User: The target is a response regulatory domain-containing protein from Sporocytophaga.

Target sequence: MKMNCVLLVDDDRVSNFITEKVLNGMGVTSMVTTAYDGKKGLDYIKYQCTDDLGTCPDLILLDINMPLIDGREFVDRYHKIPRQKESVIVVLSATELPDAEKAELRNAGVSEFLVKPLNADKINDIVQKYFVLEE

Starting minibinder: MTIAEARAFFEYFENDDDPDIEEYREILEDILERVGIDYSEIRGDSSTLEEFYEFAREIQDRVIKKLQ

Reply: All structures and binding effects discussed here are computed, not measured.

User: The binder's Y24, in helix 2, rests against target F17. Judge the Y24H mutant: does predicted binding drop?

Reply: No, it holds steady. Histidine still meets F17, suggesting that a smaller ring can do this job. Binder F9, Y12 and F13 gain target contacts without a net benefit, so the starting design remains the running best.

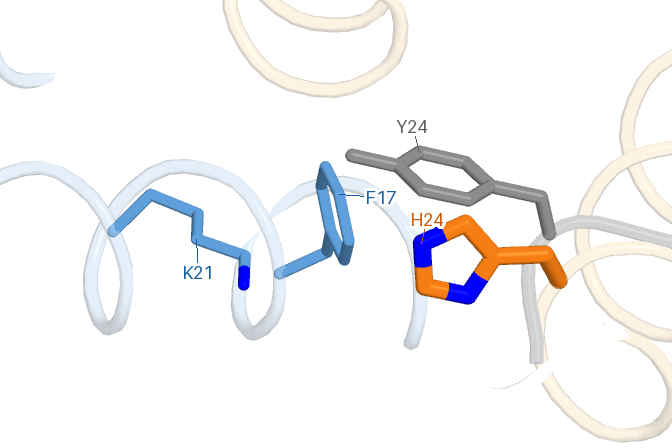
Y24H near target F17 and K21, with the old side chain gray, the new one orange and target residues blue. Here and below, any dashes link polar atoms that lie close in one sampled model; only those that persist from model to model count as bonds in the text.

User: Binder I42 sits in a loop with no lasting target contact. If I introduce I42V, does predicted binding go down?

Reply: No, it goes up, and this becomes the running best. Valine also stays off the target. Binder M1 gains a backbone hydrogen bond to target D12, but the contacts don't show why a distant substitution should help.

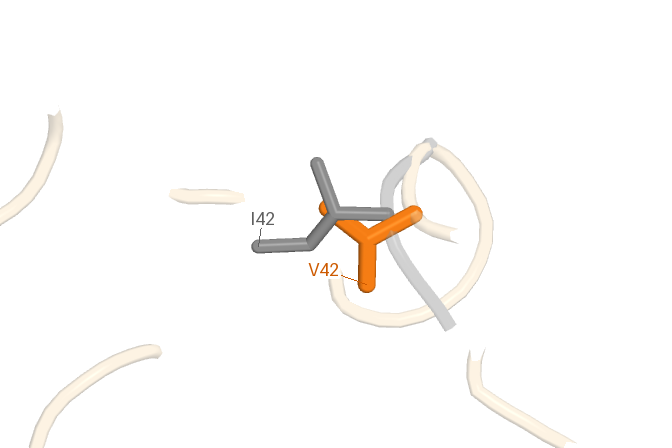
I42V, with no target residue close enough to draw.

User: Binder R34, in helix 2, forms a salt bridge with target D12. Would ordering R34F give me a better predicted binder?

Reply: No, a worse one, so R34 stays. Phenylalanine cannot pair with the acidic D12 and finds no stable contact of its own. A new salt bridge between binder D30 and target R13 apparently fails to compensate.

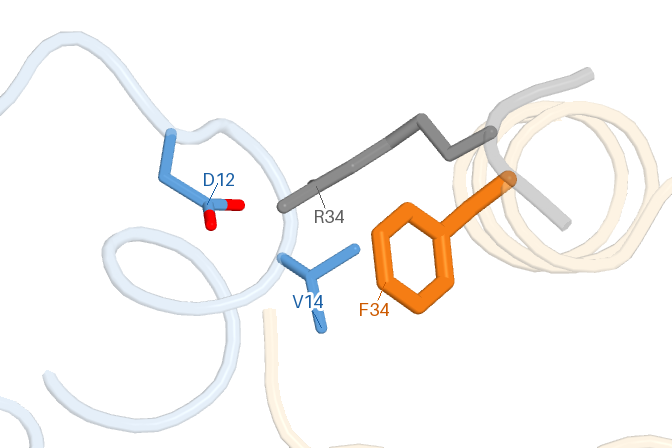
R34F near target D12 and V14.

User: Binder Y12, in helix 1, lies against target K21. Judge Y12A: does modelled binding drop?

Reply: No, it climbs, and Y12A joins the running best. Alanine only grazes K21. Binder D30 and R34 now reach target V14, while M1 loses its hold on target D12 and V14, and E5 its hydrogen bond to target S15. Removing the bulky ring may let helix 2 settle closer.

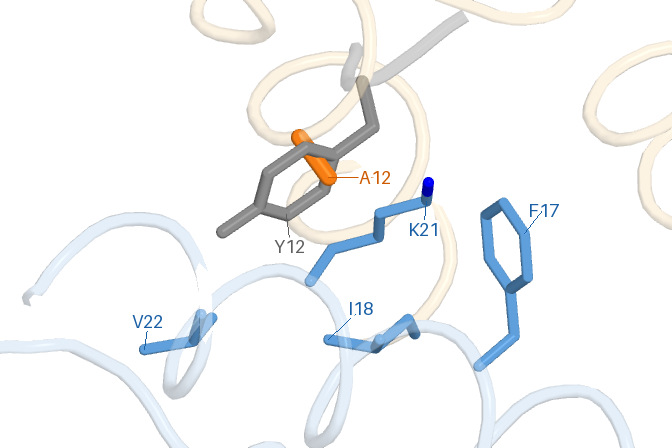
Y12A near target F17, I18, K21 and V22.

User: Binder I27, in helix 2, nestles against target V14 and F17. If I introduce I27Y, does predicted binding go down?

Reply: Yes, it drops, so I27 stays. Tyrosine keeps those contacts and also reaches target R13, but touching more is not fitting better. This hydrophobic spot probably suits a compact side chain more than a long ring with a polar tip.

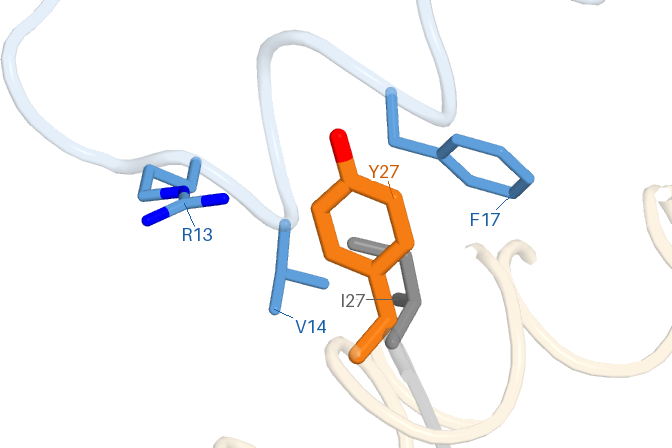
I27Y near target R13, V14 and F17.

User: Binder I31, a turn further along, also contacts target V14. Would ordering I31G improve my predicted binding?

Reply: No, it worsens it, and I31 stays. Glycine hardly reaches V14. Binder M1 and E5 regain their lost contacts, but E23 lets go of target F17 and K21, and Y24 of K21. Isoleucine's hydrophobic bulk seems to help seat helix 2.

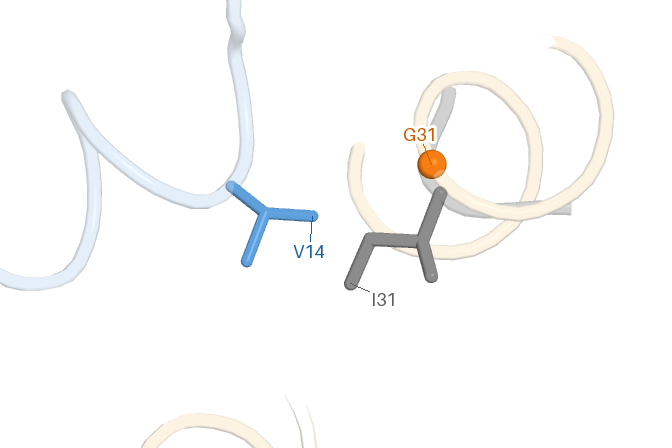
I31G near target V14, with the old binder laid onto the new pose.

User: Binder A12 only brushes target K21. Judge A12L: does computed binding drop?

Reply: No, it climbs, giving a new running best. Leucine presses against target I18 and K21. It probably fills the space beside I18 and the lysine's hydrocarbon stem, which alanine leaves open, without tyrosine's rigid bulk.

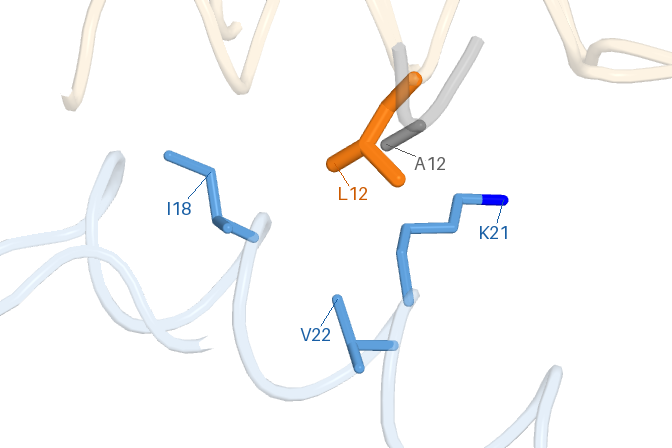
A12L near target I18, K21 and V22.

User: Binder T2, in the opening loop, grazes target A94. If I introduce T2S, does predicted binding go down?

Reply: No, it holds steady, and the running best keeps T2. Serine makes no persistent target contact, so that light touch probably contributes little.

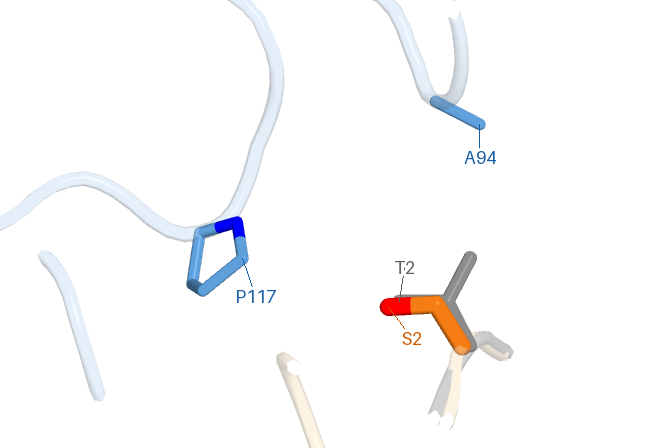
T2S near target A94 and P117.

User: Back to binder I31, which leans on target V14. Would ordering I31A give me a better predicted binder?

Reply: No, a far worse one, so it is set aside. Alanine scarcely meets V14. Binder M1 and E5 again recover contacts, but E23 and Y24 lose target K21, and R34 loses its salt bridge to target D12. As with glycine, shortening this side chain appears to unsettle contacts along the helix.

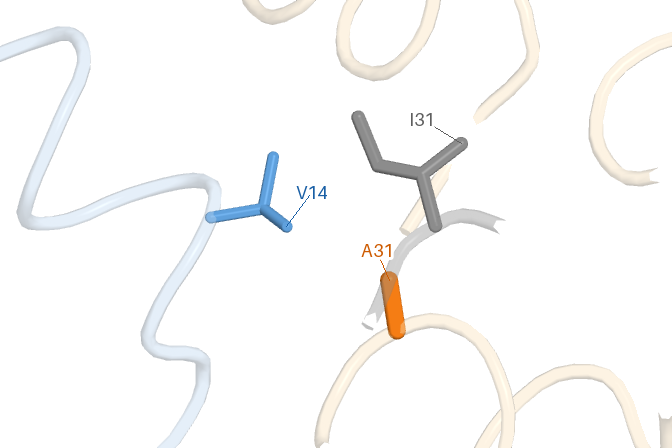
I31A near target V14.

User: Binder L12 contacts target I18 and K21, E26 in helix 2 skims target R13, and R34 pairs with target D12 while touching V14. Judge L12W/E26D/R34H: does predicted binding drop?

Reply: Yes, it drops, and none is kept. Tryptophan holds K21 but trades I18 for target V22, aspartate forms a salt bridge with R13, and histidine loses both D12 and V14. Binder M1 and E5 regain contacts. The loss at 34 echoes R34F, but no single substitution can be blamed here.

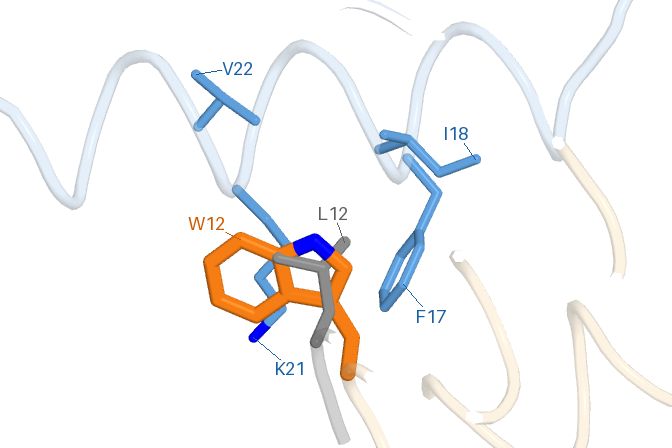
L12W near target F17, I18, K21 and V22.

User: Binder E23, in helix 2, touches target F17 and forms a salt bridge with K21. If I introduce E23P, does modelled binding go down?

Reply: No, it holds steady, and E23 stays. Proline only skirts F17 and gives up the salt bridge, while binder M1 picks up target V14. The bridge therefore looks dispensable, and proline may be tolerated because it sits near the start of the helix.

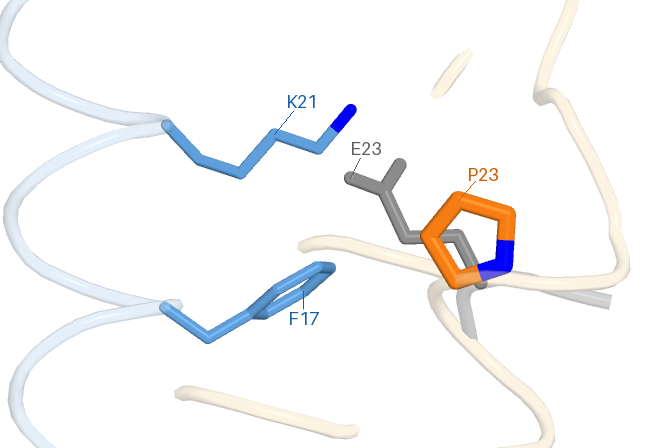
E23P near target F17 and K21.

User: Binder E11, in helix 1, has no regular contact with the target. Would ordering E11D give me a better predicted binder?

Reply: No, an equivalent one, so the running best is unchanged. Aspartate keeps the charge and likewise stays clear of the target, which probably leaves the interface little to respond to.

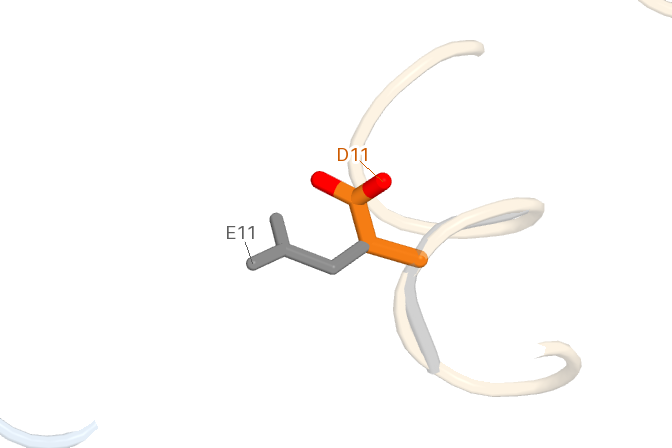
E11D, with no target residue near enough to show.

User: Binder I27 still sits against target V14 and F17. Judge I27W: does predicted binding drop?

Reply: Yes, it drops sharply, and I27 stays. The prediction yields no reliable arrangement of the complex, so tryptophan's contacts can't be read. Together with I27Y, this suggests too little room for a large aromatic side chain.

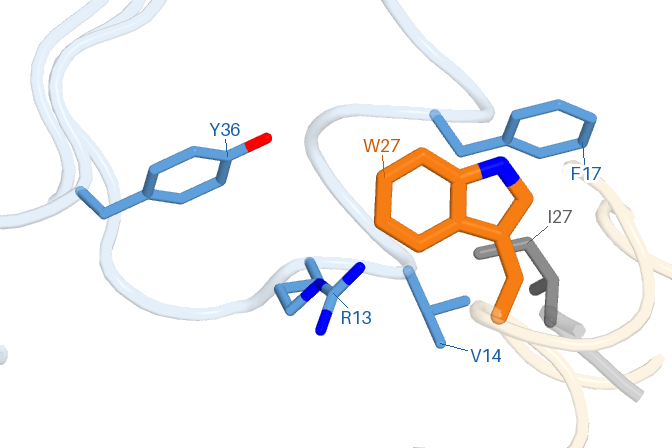
I27W near target R13, V14, F17 and Y36.

User: Binder E23 meets target F17 and pairs with K21. If I introduce E23F, does computed binding go down?

Reply: Yes, it drops steeply, so E23 stays. Phenylalanine touches F17 but cannot form the salt bridge. Proline gives up that bridge harmlessly, so its loss alone is no explanation. The large ring may fit poorly here, though the contacts don't establish that.

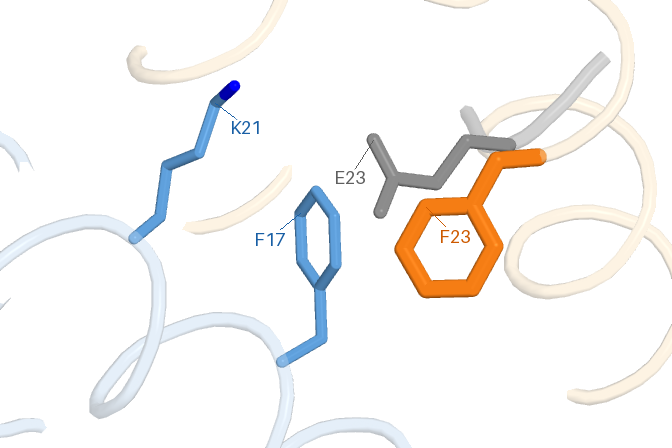
E23F near target F17 and K21.

User: Binder L12 rests on target I18 and K21. Would ordering L12I give me a better predicted binder?

Reply: No, an equivalent one, and L12 stays. Isoleucine reaches the same residues, suggesting that medium size and hydrophobicity matter more here than where the side chain branches.

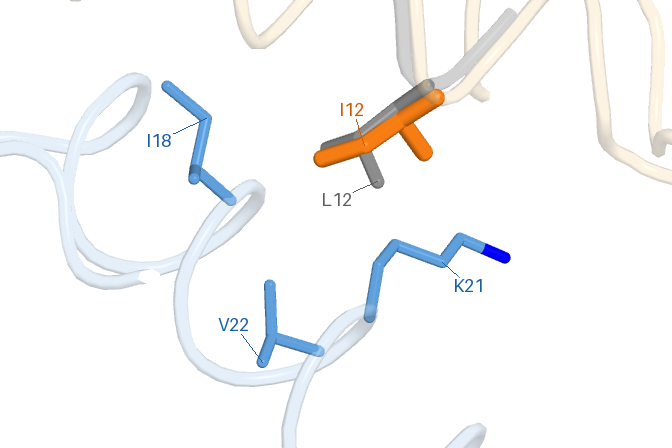
L12I near target I18, K21 and V22.

User: Binder E26 makes glancing contact with target R13. Judge E26G: does predicted binding drop?

Reply: No, it holds steady, and the running best keeps E26. Glycine also just brushes R13. Since removing the whole side chain makes little difference, this acid probably adds little in this design.

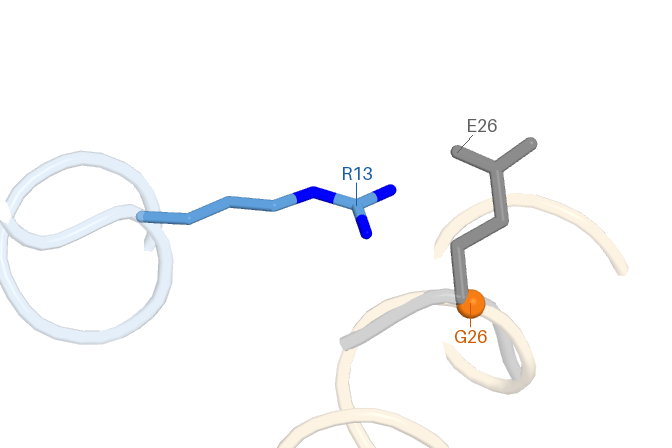
E26G near target R13.

User: Binder Y24 now lies against both target F17 and K21. If I introduce Y24L, does modelled binding go down?

Reply: Yes, it drops, so Y24 stays. Leucine keeps F17 but loses K21. Binder E23 also loses F17 and K21, and I27 loses target V14, despite new contacts from binder M1 and F9. With histidine tolerated in the starting design, a flat ring may be what supports this position.

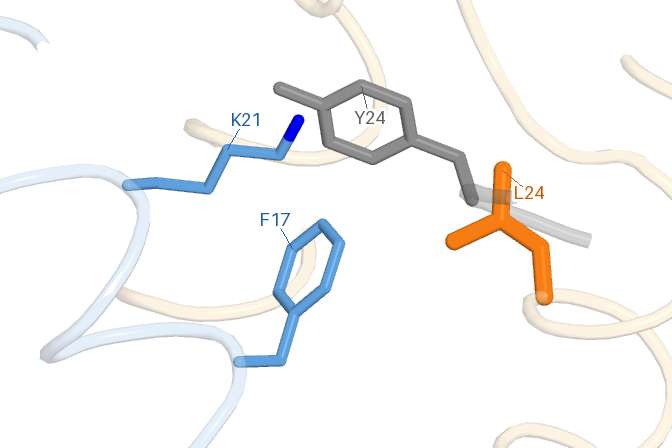
Y24L near target F17 and K21.

User: Binder F13, in helix 1, and E41, in a loop, make no lasting target contact, while D30 in helix 2 grazes target R13 and V14. Would ordering F13L/D30I/E41Q give me a better predicted binder?

Reply: Yes, a better one, and all three enter the running best. Isoleucine sits snugly against R13 and V14, L13 and Q41 stay off the target, and binder D16 loses its salt bridge to target K21. A hydrophobic side chain plausibly suits V14 and the arginine's stem, but the gain belongs to the combination, since none is tested alone.

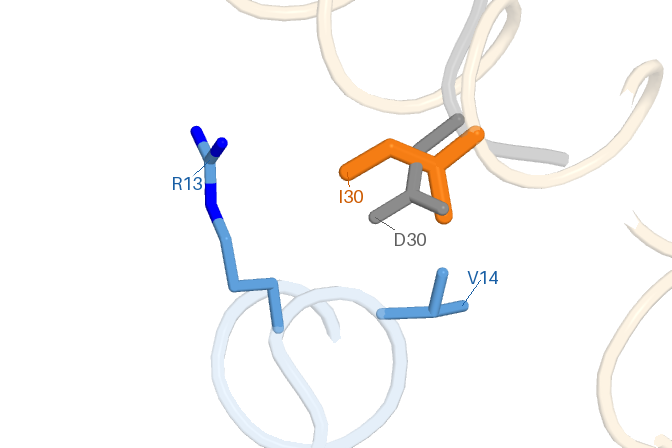
D30I near target R13 and V14.

User: Which design is best overall, and what does this target want from a binder?

Reply: The best carries Y12L/F13L/D30I/E41Q/I42V. It is predicted to bind far better than the starting design, with a confidently modelled interface.

Final sequence: MTIAEARAFFELLENDDDPDIEEYREILEIILERVGIDYSQVRGDSSTLEEFYEFAREIQDRVIKKLQ

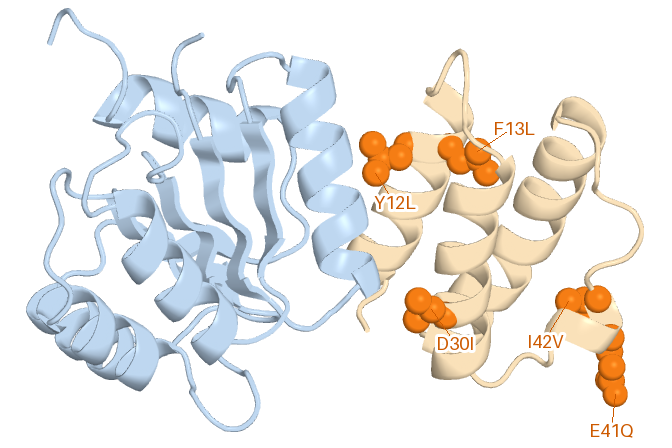
The final complex, with the target pale blue, the binder pale orange and side chains that differ from the start as orange spheres.

The predictions favor covering the target's hydrophobic V14, F17 and I18 with closely fitting side chains. In binder helix 2, that means isoleucine at 27 against V14 and F17, isoleucine at 31 against V14, and a ring at 24 beside F17. Isoleucine at 30 may extend this patch. In helix 1, they favor leucine or isoleucine at 12, against target I18 and K21. Binder A4, E5 and A8 contact target P117, and F9 meets F17, but these positions are untested.

Among the charged residues, the predictions favor keeping binder R34 opposite target D12. Binder E23 and E26 pair with target K21 and R13 in the final model, yet each can be replaced without a clear predicted cost. The changes to avoid are large aromatics at binder positions 23 and 27, a return to tyrosine at 12, leucine at 24, glycine or alanine at 31, and giving up the arginine at 34.